# Shaping a nanobody against a DUF4224 protein

Our target is a DUF4224 domain-containing protein from Alcaligenaceae, or possibly one domain of it. The site is mostly helical, with hydrophobic and acidic side chains close together. All structures and outcomes here come from calculation, and none from an assay.

The target sequence: MTTILPKADLVELTGYHLAAKQKNVLDQLGIPYKEVSGRPIVLSEHVTAWVEGRKIKKSVEPDFSMVR

The starting nanobody: QVQLQESGGGLVQPGGSLRLSCSASGSDSKIINMGWYRQALGKQRELVANILGKVPLSYIDSVKGRFTISRDNAKNMVYLQMNSLKPEDTAVYFCNALVRDKGNPVNFYHYWGQGTQVTVSS

Predicted structure:
């Protein structure tokens, strides 16, 4: 089940309200995100994986891992 | 430095309820995430639930619908309400805080409490 990180939690996580600065922090933390109208959209499961120090499978690539 | 103190553990019959509390003290830095982990005898520690800000971020599947994490940021408290407890929930429960470094916004530290024992037995 995929849950989108609420905007307020994204501000809490990154420390910024401005999308450009939020993206910069996410890049530095290695947390994947998708852009919608210039704003980062982050999955809560990726934040949890980052908190635990687990590897994150990026969601922006075509996913052939289950079919190959 | 952040210091975490858990409370609320104990012995309870199956089907019972407990409420764990964790207080955080000694921090001038922002606590970004708080969570509860558990470790049963002979098993690896596992994340039970965590919360970012005021919104629960995740629960392990085995506790969904039974456990609720909540946070009082004004008091630096995190809670775990545990309902419908099962013998499989028996473990030491640890509080964890993820704290942002005051000098570097992309640097974070984990802090752990001592743990509190929860025992569910008939």
């Amino acid at each position: 089940m995929t849950t989108i990180l609420p905007k307020a939690d994204l501000v809490e996580l990154t420390g910024y309200h401005l999308a450009a600065k939020q993206k910069n922090v996410l890049d530095q933390l290695g947390i994947p995100y998708k852009e919608v109208s210039g704003r980062p959209i982050v999955l809560s499961e990726h934040v949890t994986a980052w908190v635990e120090g687990r590897k994150i499978k990026k969601s922006v690539e075509p996913d052939f891992s289950m079919v190959r | 430095q952040v210091q975490l103190q858990e409370s609320g553990g104990g012995l309870v019959q199956p089907g019972g309820s407990l409420r764990l509390s964790c207080s955080a003290s000694g921090s001038d830095s922002k606590i970004i995430n708080m969570g509860w982990y558990r470790q049963a005898l002979g098993k690896q520690r596992e994340l039970v639930a965590n919360i970012l800000g005021k919104v629960p971020l995740s629960y392990i599947d085995s506790v969904k619908g039974r456990f609720t994490i909540s946070r009082d940021n004004a008091k630096n408290m995190v809670y775990l309400q545990m309902n419908s407890l099962k013998p499989e929930d028996t473990a030491v429960y640890f509080c964890n805080a993820l704290v942002r470094d005051k000098g570097n916004p992309v640097n974070f530290y984990h802090y752990w409490g001592q743990g509190t024992q929860v025992t569910v037995s008939s």

We number sequentially along each chain, without an antibody scheme. Substitutions always belong to the binder, and each design is compared with the best so far, the parent sequence.

At the outset, binder CDR1 lies by target E12, L13 and V51. CDR2 reaches target L5, D9, S44, V47 and T48, while CDR3 covers target V25, Q28, L29 and W50.

## 1. CDR2 and CDR3

L52V/F108Q is predicted to be severely damaging. In the parent, L52 rests against target L5 and D9, and F108 against target L29 and W50. The variant has no reliable pose. Shortening a leucine and removing a ring may both cost packing, but we cannot separate them.

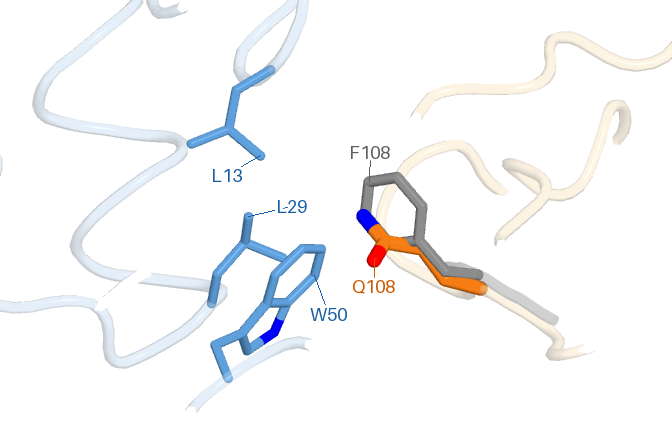
F108Q on the parent pose near target L13, L29 and W50, with the old side chain gray, the new one orange and the target blue. These views use one predicted model apiece and draw its polar contacts as dashes; a bond that most other predictions lack is treated as absent in the text.

## 2. Two hydrogen-bonding positions

The calculation strongly disfavors S58N/R100T. Binder S58 hydrogen-bonds to target T48, and R100 to the backbone of target E12 and L13. Threonine probably lacks arginine's reach, but with no trustworthy pose the cause stays open.

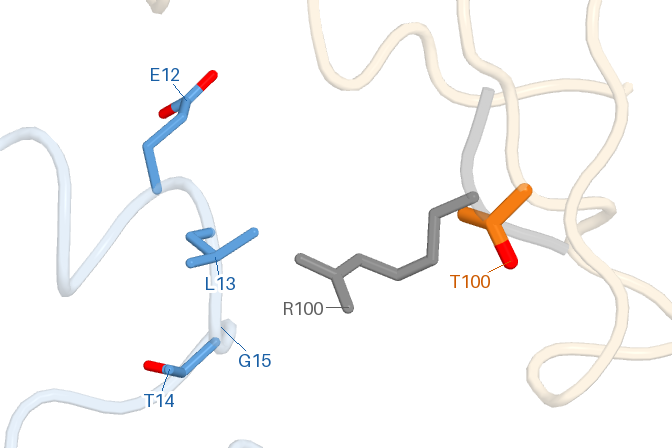
R100T on the parent pose, near target E12, L13, T14 and G15.

## 3. A pair of tyrosines

L57Y/R100Y is also predicted to be highly damaging. Rigid rings replace the leucine that meets target S44 and V47 and the flexible arginine. Either might fit poorly, and the model finds no convincing placement.

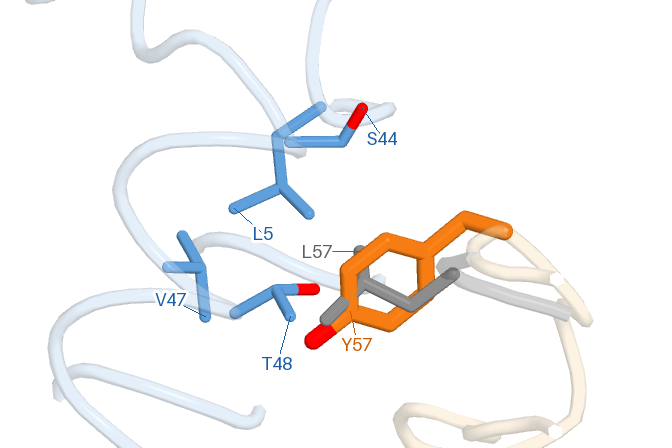
L57Y on the parent pose, beside target L5, S44, V47 and T48.

## 4. Four positions together

G53L/L57M/S58N/F108L is disfavored by the calculation. Binder G53 only grazes target D9 and E12, whereas the other three residues hold established contacts. The new pose is too uncertain to tell us which substitution matters.

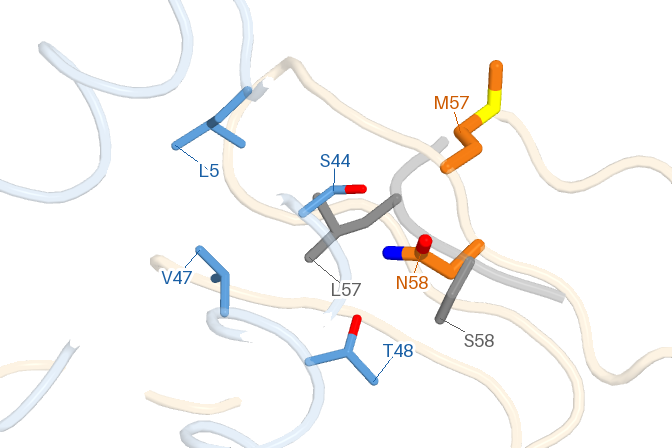
L57M and S58N on the parent pose, beside target L5, S44, V47 and T48.

## 5. The tip of CDR2

G53L/V55T is predicted to be advantageous. Both old residues merely brush target D9. Now L53 leans on target A8 and D9, while T55 meets target P6 and hydrogen-bonds to D9, although binder L52 leaves target L5. Threonine keeps valine's shape and adds a hydroxyl, which plausibly suits this acidic spot. We carry both forward.

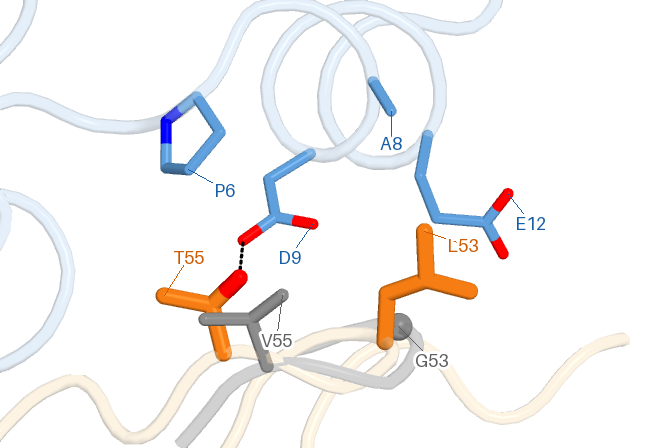
G53L and V55T with target P6, A8, D9 and E12.

## 6. A leucine isomer

The calculation favors L52I, giving us a new parent sequence. Leucine touches target D9, and isoleucine reaches E12 as well. The gain belongs to this one substitution, perhaps through a better fit of its branch, and it comes despite binder T55 losing its hydrogen bond to D9.

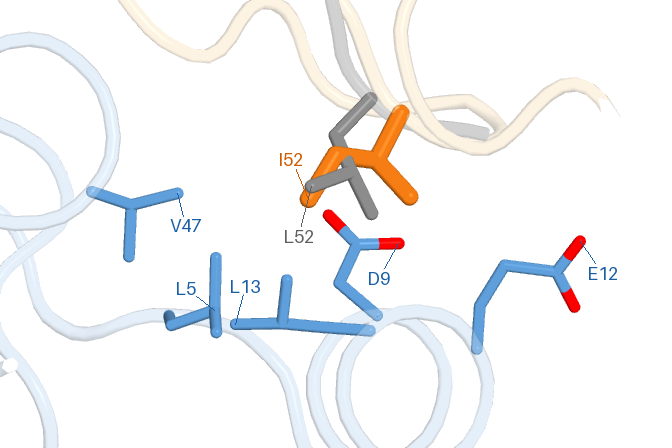
L52I among target L5, D9, E12, L13 and V47.

## 7. All three loops

N33A/K54S/P56I/F108H is predicted to be advantageous, and we keep it. Binder K54 scarcely meets target D9, but S54 hydrogen-bonds to target E12 through both side chain and backbone. I56 settles on target S44 and V47, where proline made no lasting contact. H108 retains a ring against target L29 and W50, while A33 loosens the contact with target V51.

The pose also shifts. Binder I52 moves from target D9 and E12 to T48, and binder N50 switches its hydrogen bond from target T48 to E52. The credit belongs to the combination.

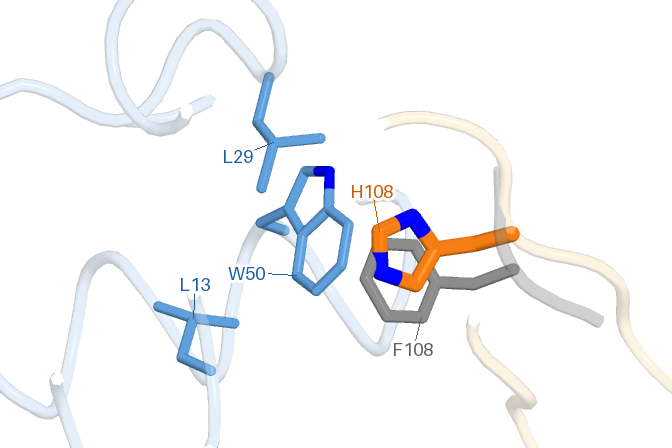
F108H beside target L13, L29 and W50.

## 8. Smaller side chains

I56V/V106G is strongly disfavored by the calculation. V56 keeps target S44 but loses V47. Where V106 covers target V25 and Q28, glycine only skims Q28 and L29. Binder R100 also loses its bond to the target L13 backbone. The lost packing probably outweighs new hydrogen bonds from binder S54 to target D9.

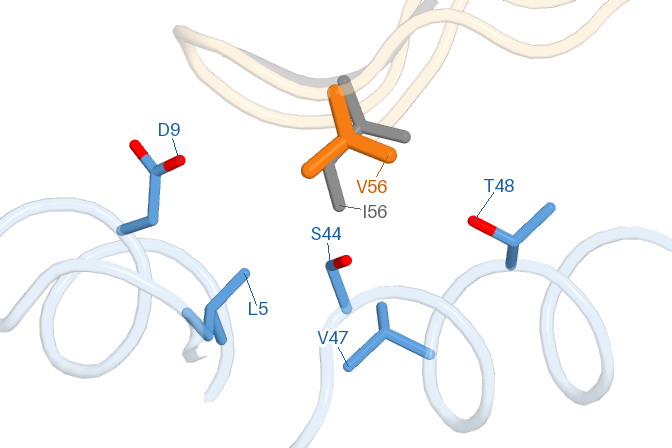
I56V near target L5, D9, S44, V47 and T48.

## 9. CDR1 and CDR2

For I31F/I52S/S54D/S58Y, the predicted damage is large. Binder I31 is peripheral, but I52 sits on target T48 and V51, S54 bonds to target E12, and S58 to target E52. No dependable pose emerges. Serine may leave a gap at 52, and aspartate at 54 may repel the target's acids.

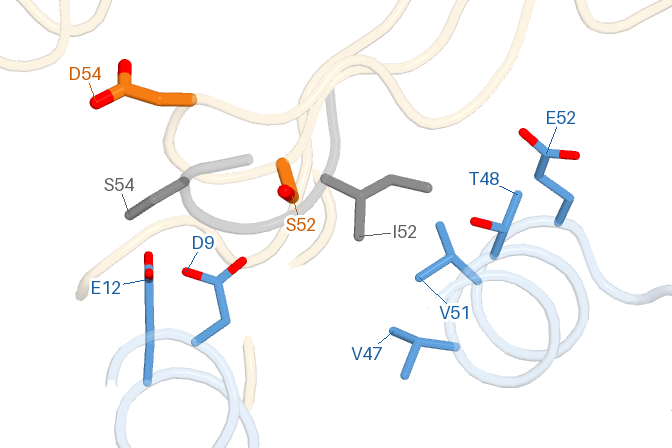
I52S and S54D on the parent pose, near target D9, E12, V47, T48, V51 and E52.

## 10. Two adjacent pairs

L57I/S58N/V99I/R100Q is favored by the calculation and becomes the parent sequence. Positions 57 and 99 make no sustained contact before or after. N58 bonds to target T48, where serine bonded to E52. Q100 gives up arginine's backbone bonds and just brushes target L13, so those bonds appear dispensable here.

Binder K30 trades its salt bridge with target E12 for a bond to that residue's backbone. Binder I32 and A33 gain packing on target W50 and V51, while binder L47 and P105 leave target E52 and Y16. This resettling may explain the gain. Notice that S58N, like G53L, appears in both favored and disfavored combinations.

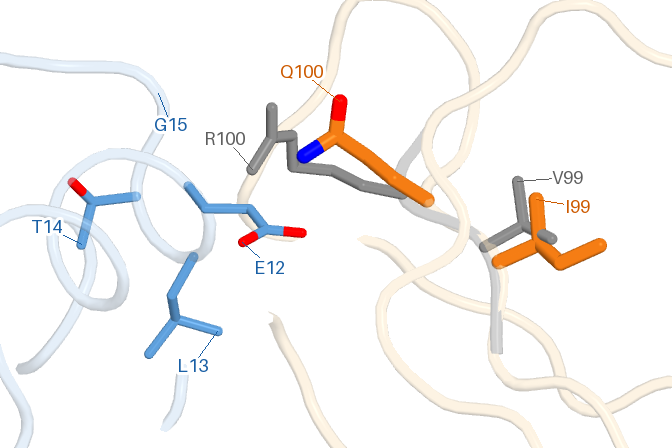
R100Q and V99I near target E12, L13, T14 and G15.

## 11. A single CDR3 position

Y109Q is predicted to be tolerated, with essentially no change. Neither side chain stays in contact with the target, which probably explains the indifference. The parent stands.

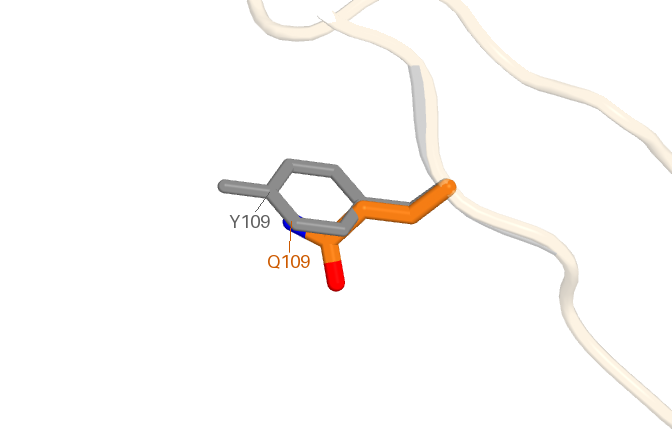
Y109Q, with no target residue close enough to draw.

## 12. CDR2 and the end of CDR3

The calculation disfavors L53Y/S54I/T55S/H110Y by a wide margin. Y53 keeps leucine's packing on target D9, E12 and L13 and adds bonds to the target backbone. Y110 extends histidine's backbone bonding from target V51 to W50. However, I54 loses serine's bonds to target D9 and E12, and S55 keeps a side-chain bond to D9 but loses threonine's packing and backbone bond. The losses at 54 and 55 may outweigh what the tyrosines add.

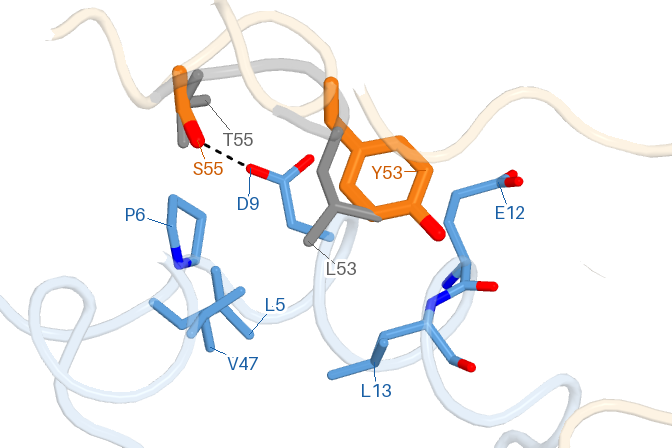
L53Y and T55S near target L5, P6, D9, E12, L13 and V47.

## 13. Tryptophans in two loops

L53W/T55R/Q100V/P105W is predicted to be very damaging. Much larger residues replace L53 and T55 around target D9, and P105 against target V25, while Q100 has little contact to lose. Crowding is plausible, but there is no credible pose to confirm it.

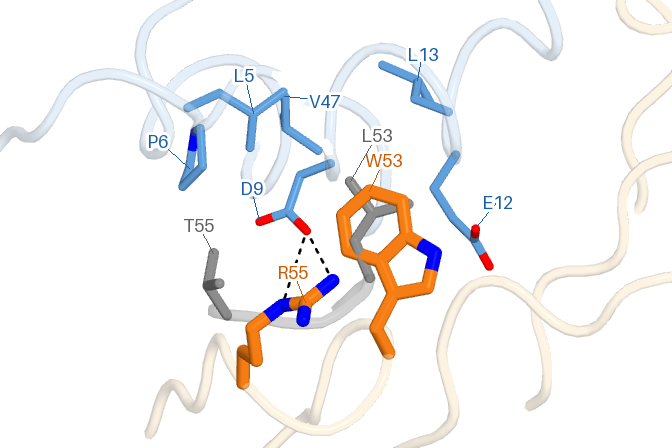
L53W and T55R on the parent pose, near target L5, P6, D9, E12, L13 and V47.

## 14. CDR1 and CDR3

D28V/S29G/P105R/H110N is predicted to be tolerated, about level with the parent, which we retain. Binder positions 28 and 29 have no persistent contact either way. R105 exchanges proline's contact with target V25 for packing on G15 and Y16 and a hydrogen bond to Y16. N110 loses histidine's bond to the target V51 backbone. The gains and losses may cancel.

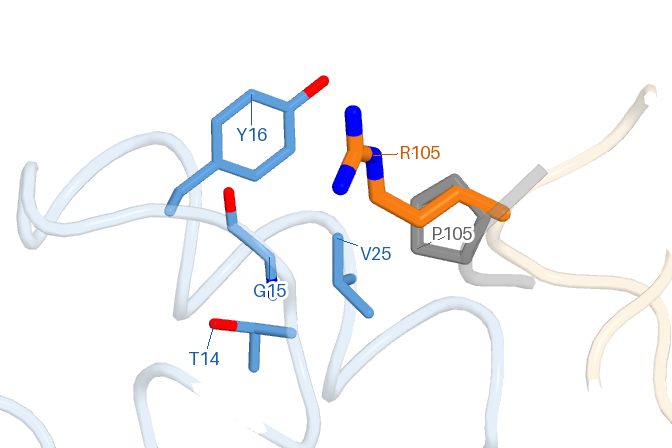
P105R beside target T14, G15, Y16 and V25.

## 15. Across the interface

N50V/L53K/L98M/Q100G is heavily disfavored by the calculation. Valine cannot reproduce the bond from binder N50 to target E52. The substitutions also replace L53, against target D9, E12 and L13, and L98, against target W50 and V51. With the pose unresolved, we cannot assign blame.

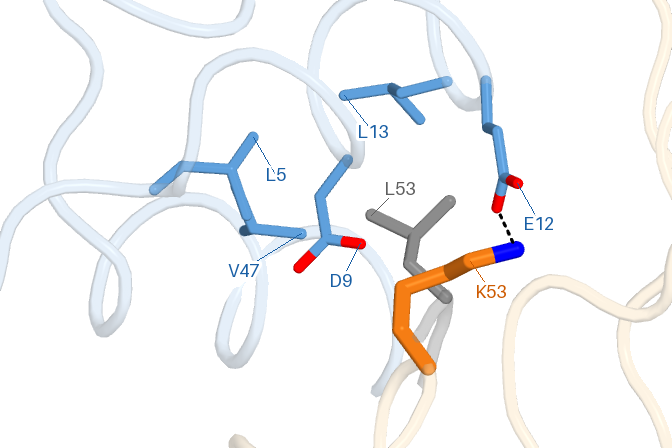
L53K on the parent pose, near target L5, D9, E12, L13 and V47.

## 16. CDR1 and the flanks of CDR2

K30R/I32L/I52H/N58E is predicted to do substantial damage. R30 preserves lysine's contacts with target E12, L32 adds target L13 to W50, and H52 keeps its packing while adding a bond to target T48. E58 loses asparagine's bond to T48 and sits near the like-charged target E52, though it forms a salt bridge with target R54. That repulsion may contribute, as may the loss of binder N50's bond to E52, binder A33's packing on target V51 and binder S54's backbone bond to target D9.

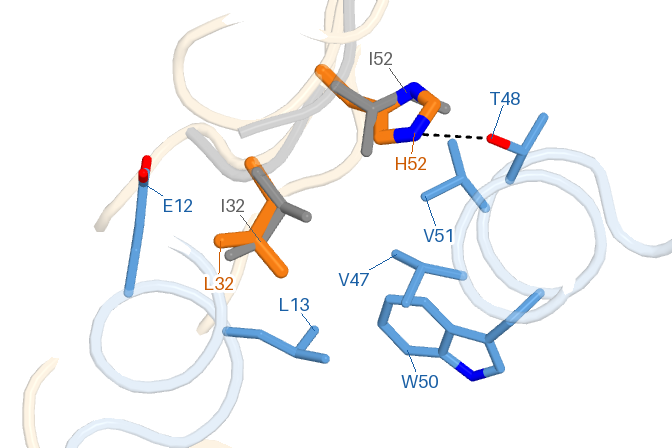
I52H and I32L near target E12, L13, V47, T48, W50 and V51.

## What this target asks of a binder

Design 10 is the best overall, predicted to be far better than the start, with a confidently modelled interface.

Its sequence: QVQLQESGGGLVQPGGSLRLSCSASGSDSKIIAMGWYRQALGKQRELVANIILSTIINYIDSVKGRFTISRDNAKNMVYLQMNSLKPEDTAVYFCNALIQDKGNPVNHYHYWGQGTQVTVSS

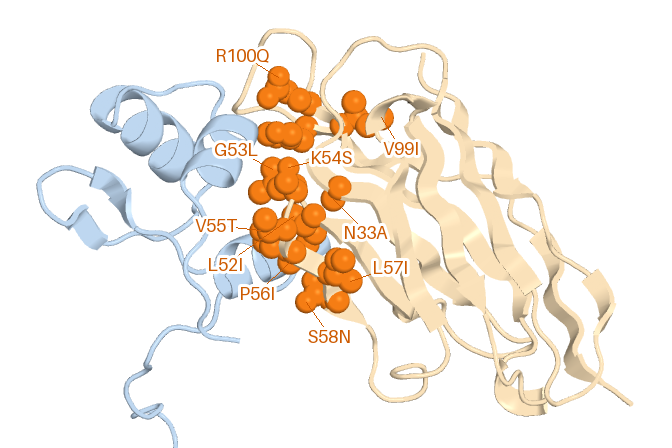
The final complex, with the target pale blue, the binder pale orange and side chains that differ from the start as orange spheres.

The predictions favor a CDR2 that pairs small hydroxyl residues with aliphatic ones. Binder S54 and T55 hydrogen-bond to target D9 and E12, with L53 packed alongside. Binder I52 covers target T48 and V51, and I56 covers target L5, S44 and V47. Neutral amides at binder 50 and 58 bond to target E52 and T48.

Around target W50 and V51, the favored binder offers nonpolar I32, A33 and L98 and a ring at 108, while V106 covers target V25 and Q28. Binder K30 and H110 bond to the target backbone, although 110, like 105 and 109, appears to allow some variation.

The calculations argue against acids at binder 54 or 58, smaller residues at 52, 56 or 106, and bulky replacements at the CDR2 tip. Those warnings come from combined substitutions, so each remains an inference.